# Designing a nanobody against a DUF4160 domain-containing protein

The target is a DUF4160 domain-containing protein: MPTVLRVGGYRFFFYSMEGNEPSHIHVESGENVAKYWLEPVSLAMNDGFRSHELTKLRMLVIEHKNTFREAWDAHFGS

The starting nanobody, numbered sequentially along its chain: EVQLVESGGGLVQAGESLRLSCAASGSIAGAIALGWYRQPPGKQREGVAAIYRKGATEYAESVKGRFAISKANAKNTVYLQMNSLRPEDTAVYYCKVATRYNEYWGQGTQVTVSS

Predicted complex (target, then binder):
Amino acid sequence: MPTVLRVGGYRFFFYSMEGNEPSHIHVESGENVAKYWLEPVSLAMNDGFRSHELTKLRMLVIEHKNTFREAWDAHFGS
Amino acid sequence: EVQLVESGGGLVQAGESLRLSCAASGSIAGAIALGWYRQPPGKQREGVAAIYRKGATEYAESVKGRFAISKANAKNTVYLQMNSLRPEDTAVYYCKVATRYNEYWGQGTQVTVSS
């Protein structure tokens, strides 16, 4: 699983094989994981993060959106 | 190291149900995500359903309301309940286990839905 970015105790990554889903990014911290769509940035799934963390994560995803799209495109060729 | 074996596939008529099982040779308790993928004839493999460590789920739009993913950590097994099957659900179905560092796939089980 490629790690794209580590910031503030969060690891942003995607799985090696995602099939034909729209571009997205996973984020984990401890035992919590969430998924954000990139186009537009929106929460796809939350498994354990509290609402204030999701607010911070959404802002981090918006801030680094271009980095995540470029990494996605380089890996999946879209 | 985890080996995955899918079962429960077969030939059914449209509108019927099937339940797929995926037995893991080792513990799935450390998995970030467990999922089902499918490869229709002549098409790319696509995501069907996922379940996360704490129980959050995701479904492809084409299966929402018809399919249900579940897991039994004590049995190292993940399930896919497939209801109201349609011919377009015909595919080889694959189980996936994703840990922090590795992704493991099963060999696949064929599901064929006739009209």

All structures here, and all gains and losses in binding, are computational estimates rather than measurements.

## CDR2 and the target's strands

Does Y52L, in the binder's CDR2, weaken binding, as a colleague suspects? Yes, a large loss is predicted. Y52 hydrogen-bonds to target H26 and lies against V33, M45 and D47, whereas the leucine candidate has no reliable docked structure. Leucine is greasy but lacks the ring and hydroxyl that probably suit this partly polar patch.

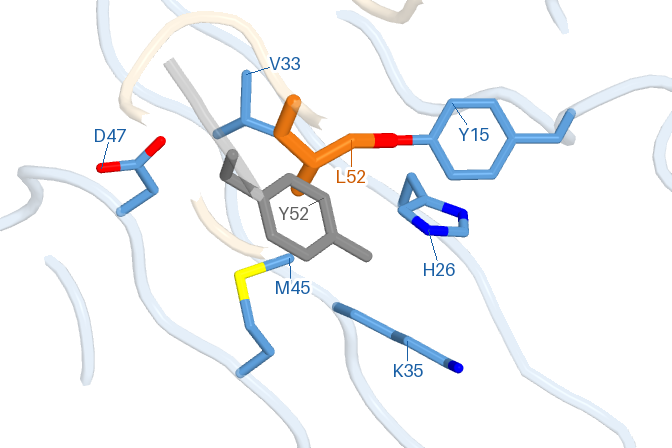
Y52L near target H26, V33, M45 and D47, with the old side chain gray, the new one orange and target residues blue. Here and below, any dashes link polar atoms that lie close in one sampled model; a bond that most other predictions lack is treated as absent in the text.

What do Y52N and E58F, both in CDR2, do to binding? They reduce it in the prediction. N52 hydrogen-bonds to the backbone of target N46 instead of H26. F58 trades a salt bridge with target K35 for packing along L43 to N46. The binder shifts, and its K54 loses its hold on the target. Either substitution could be responsible.

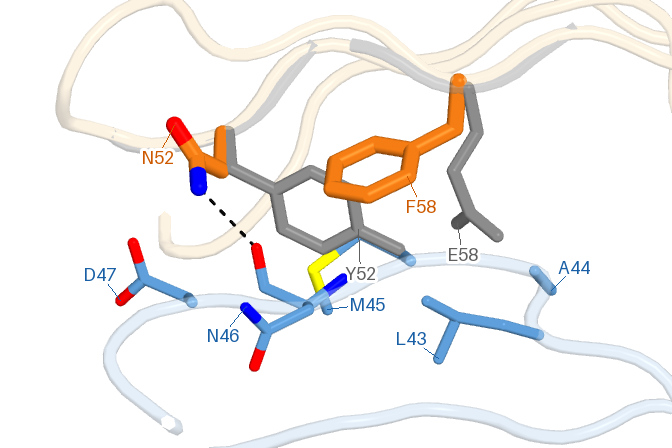
Y52N and E58F beside target L43 to D47, with the old binder laid onto the new pose.

## The target's Y15, E18 and E31

Is A33R in CDR1 worth making, together with T99D in CDR3? Probably, since a gain in binding is predicted. A33 only grazes target Y15, while arginine lies against it and forms a salt bridge with E18, despite the like charge of target K35 nearby. Position 99 just brushes target M1 before and after. The contacts point to arginine, though the pair is not separated. This candidate becomes the reference, the best design so far, on which further substitutions are made.

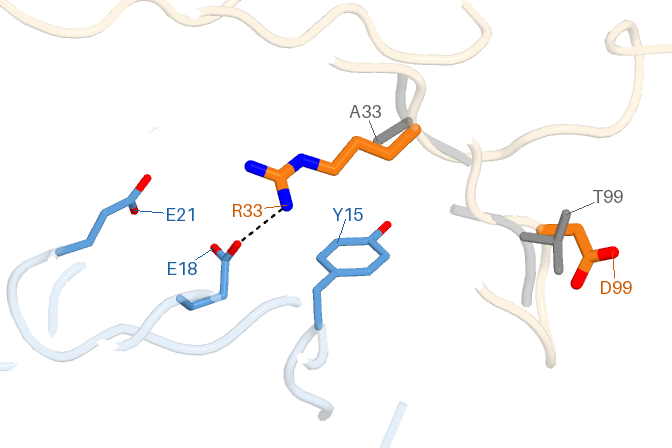
A33R and T99D, with target Y15, E18 and E21.

Would K54H, in CDR2, bind more poorly than the reference? No, it is predicted to bind more strongly. Lysine rests against target E31 and D47 and hydrogen-bonds to N32. Histidine gives up N32 but bonds to the E31 backbone, keeping the packing and backbone bond with D47. A compact ring may fit here better than a flexible chain. K54H is carried forward.

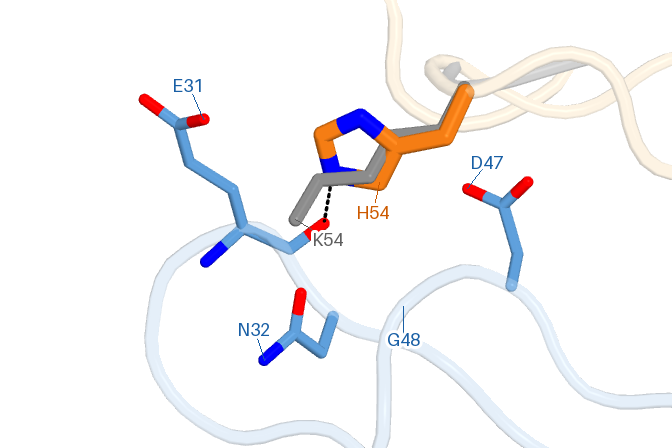
K54H among target E31, N32, D47 and G48.

## Around the target's K35 and D47

How does binding respond to E58W in CDR2? It is predicted to fall sharply. Glutamate pairs with target K35 and touches M45, while tryptophan does neither and meets E21 instead. Binder R53 also loses its backbone bond to target D47. Both aromatic replacements at 58 give up the salt bridge, suggesting that charge matters more than bulk.

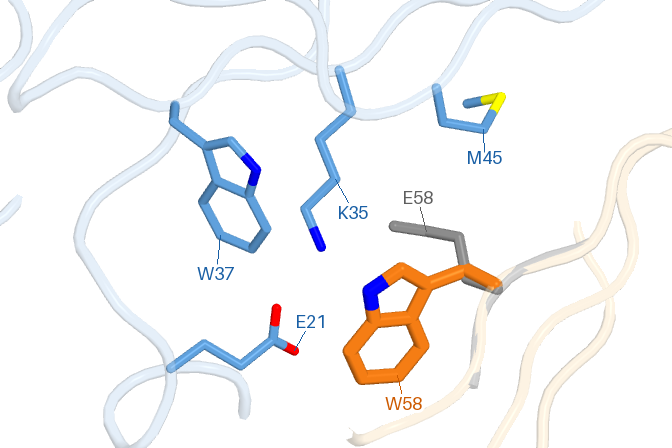
E58W with target E21, K35, W37 and M45.

Are Y52A and R53T, neighbors in CDR2, worth trying? Probably not, as predicted binding drops steeply. Of tyrosine's target partners, alanine retains only D47. Threonine keeps the backbone bond to D47 but loses the salt bridge that R53 makes with target E31 in the reference. Both losses plausibly contribute.

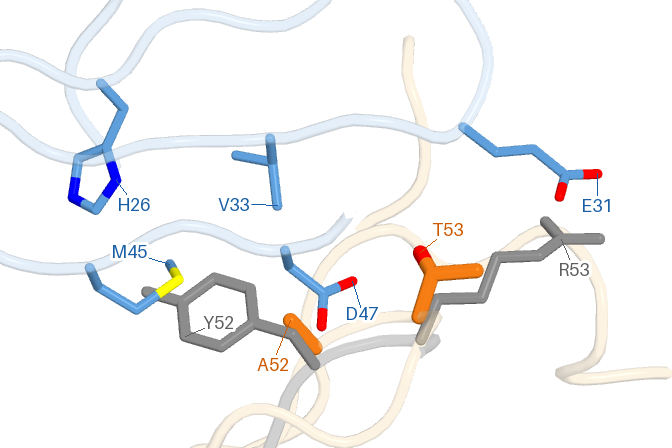
Y52A and R53T with target H26, E31, V33, M45 and D47.

Is it true that G55R in CDR2, with A98V in CDR3, weakens binding? Yes, and greatly, according to the model. R55 keeps glycine's backbone bond to target D47, and V98 adds target M1 to alanine's contact with Y15. Elsewhere, binder I32 leaves target V33, and framework Y37 leaves M17 and E18. Extra bulk at either site may unsettle the fit.

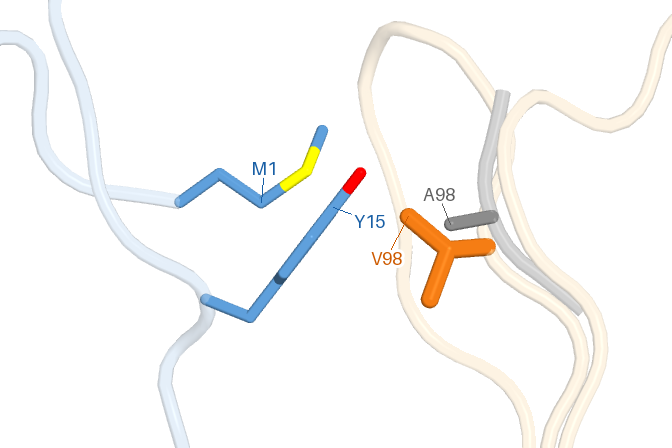
A98V beside target M1 and Y15.

What follows from R33V in CDR1 with A56R in CDR2? Much weaker binding is expected. Valine still meets target Y15 but cannot form a salt bridge with E18. R56 keeps alanine's contacts with target M45 and D47 and adds a bond to the N46 backbone, while binder R53 loses its backbone bond to D47. The missing charge pair is a plausible cause, although A56R may share the blame.

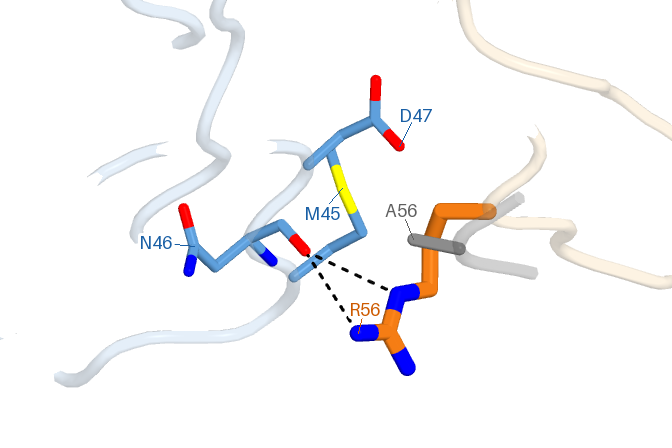
A56R beside target M45, N46 and D47.

Would L34A in CDR1 and H54R in CDR2 pay off? Probably not, for a large fall in binding is predicted. Position 34 has no lasting target contact in either form. Compared with histidine, R54 adds a salt bridge with target E31, a hydrogen bond to N32 and packing on G48. These contacts do not explain the loss, but shrinking L34 might disturb the nanobody's own core.

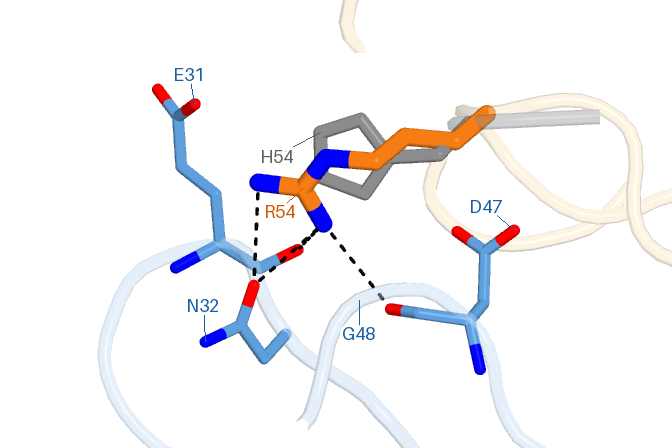
H54R among target E31, N32, D47 and G48.

Should we expect Y52R, in CDR2, to bind more poorly? Yes, far more poorly in the prediction. Tyrosine's contacts with target H26, V33, M45 and D47 give way to a complex that cannot be placed with confidence. Length and hydrogen-bonding ability apparently do not replace the ring.

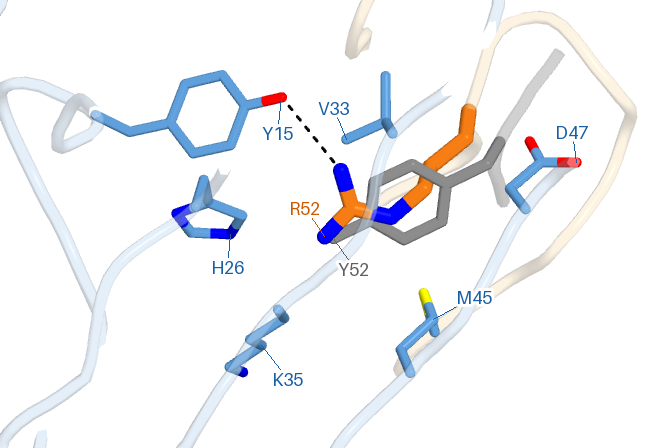
Y52R with target Y15, H26, V33, K35, M45 and D47.

What is the consequence of R53N and G55I in CDR2? Computed binding is greatly reduced, and no dependable pose emerges. In the reference, both positions bond to target D47 through their backbones, and R53 pairs with E31. Asparagine removes that charge, while branched isoleucine may resist a loop shape that glycine allows.

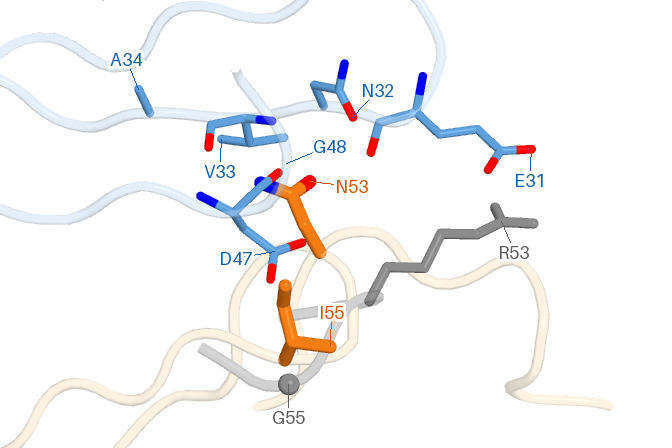
R53N and G55I near target E31 and D47, with the variant laid onto the earlier design's pose.

## CDR1 and CDR3 around the target's E28

Is there a case for I32R in CDR1 with Y52E in CDR2? Probably not, since binding is predicted to suffer badly. Position 32 exchanges packing on target V33 for a salt bridge with E28. E52 still touches target V33, M45 and D47, but loses the H26 bond and brings negative charge beside D47. Earlier results at 52 make Y52E the likelier culprit.

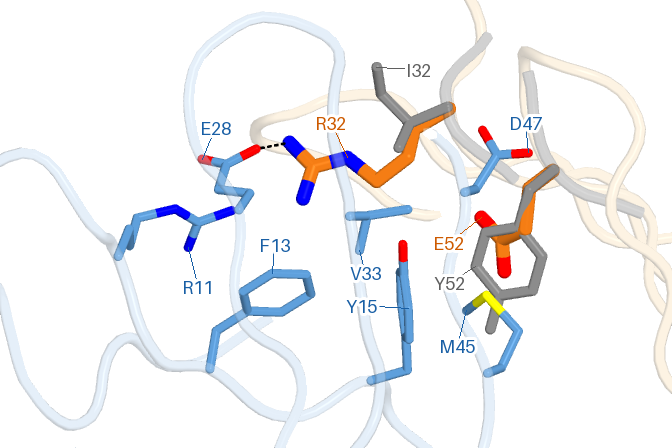
Y52E and I32R with target E28, V33, M45 and D47.

Do R53Y in CDR2 and R100K in CDR3 leave the binder worse off? Yes, the predicted loss is large, with no trustworthy docking. In the reference, R53 pairs with target E31 and R100 with E28. Tyrosine removes a charge, and lysine keeps one but lacks arginine's broad, flat tip. Their effects cannot be told apart.

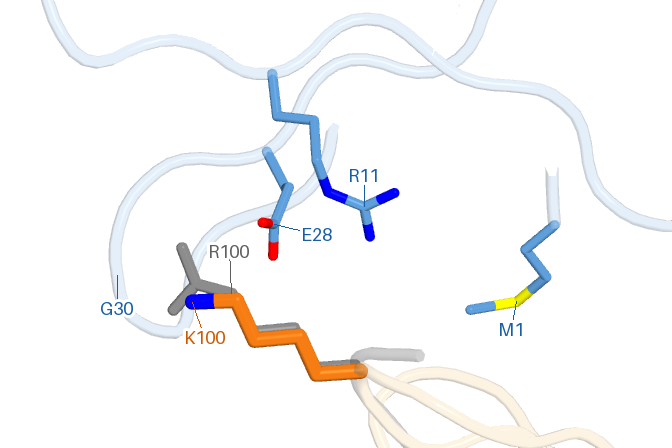
R100K near target R11 and E28, with the variant laid onto the earlier design's pose.

What does R33G, in CDR1, do on its own? It greatly lowers predicted binding and leaves the pose uncertain. Glycine has no side chain to cover target Y15 or reach E18. This supports a real role for R33, though added backbone flexibility may also hurt.

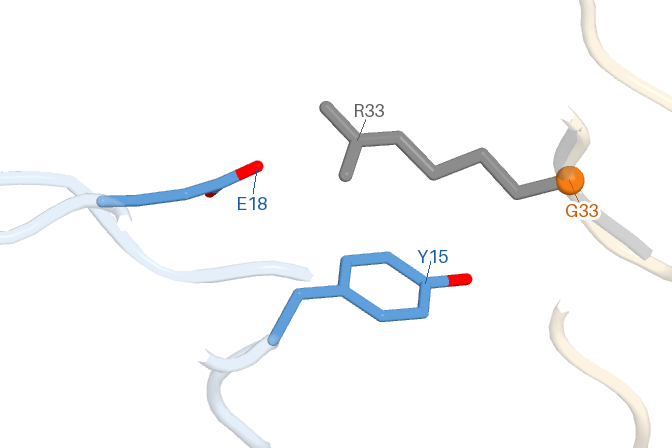
R33G near target Y15 and E18, with the variant laid onto the earlier design's pose.

Is N102R, in CDR3, worthwhile? Probably not, as binding is predicted to fall. Both asparagine and arginine merely skim target M1, so the contacts offer no explanation.

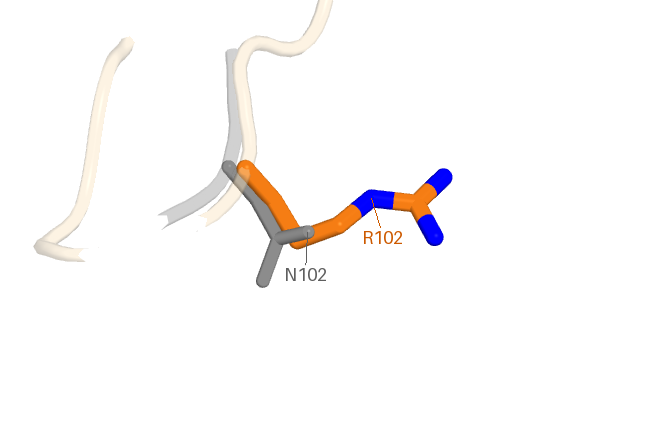
N102R, with no target residue close enough to be drawn.

Would a colleague be justified in expecting weaker binding from I32R in CDR1 with T57K in CDR2? No, stronger binding is predicted. With Y52 intact, position 32 again leaves target V33 for a salt bridge with E28, and also bonds to the G30 backbone. Position 57 makes no persistent target contact before or after. Binder H54 gains packing on target E31 and a further bond to D47. Arginine suits this acidic neighborhood, but its share is not isolated. Both substitutions are kept.

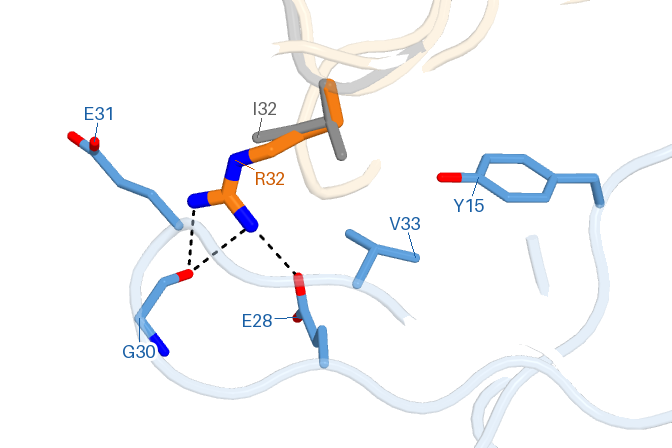
I32R among target Y15, E28, G30, E31 and V33.

## What this target wants

The best design carries I32R, A33R, K54H, T57K and T99D. It has a confidently modelled interface and is predicted to bind far better than the start.

Its sequence is: EVQLVESGGGLVQAGESLRLSCAASGSIAGARRLGWYRQPPGKQREGVAAIYRHGAKEYAESVKGRFAISKANAKNTVYLQMNSLRPEDTAVYYCKVADRYNEYWGQGTQVTVSS

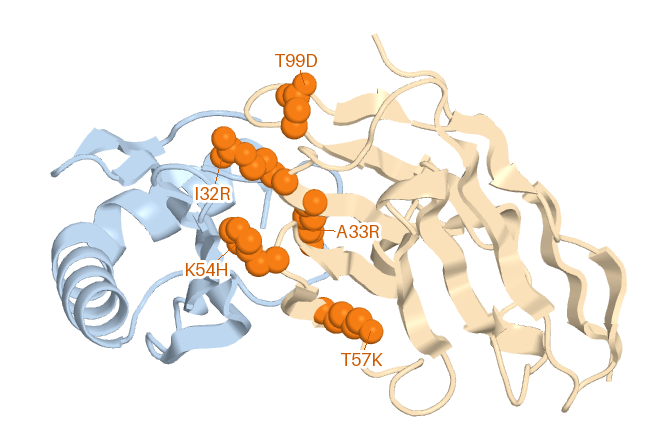
The whole final complex, with the target pale blue, the binder pale orange and side chains that differ from the start as orange spheres.

The predictions favor tyrosine at binder position 52, bonding to target H26 and covering V33 and M45. They favor keeping binder 53 to 56 backbone-bonded to target D47, with histidine at 54 and, less certainly, small residues at 55 and 56.

They also favor complementary charges: binder R33 with target E18, R53 with E31, R32 and R100 with E28, and E58 with K35. Of these, only R33 and E58 are tested singly. Binder Y37, K96, A98, E103 and W105 hold the target's Y15 to E18 loop, although only A98 among them is varied.

The predictions argue against replacing Y52, stripping away R33, putting an aromatic ring at 58 or placing arginine at 102. Extra contacts alone, as with R54, do not ensure better predicted binding.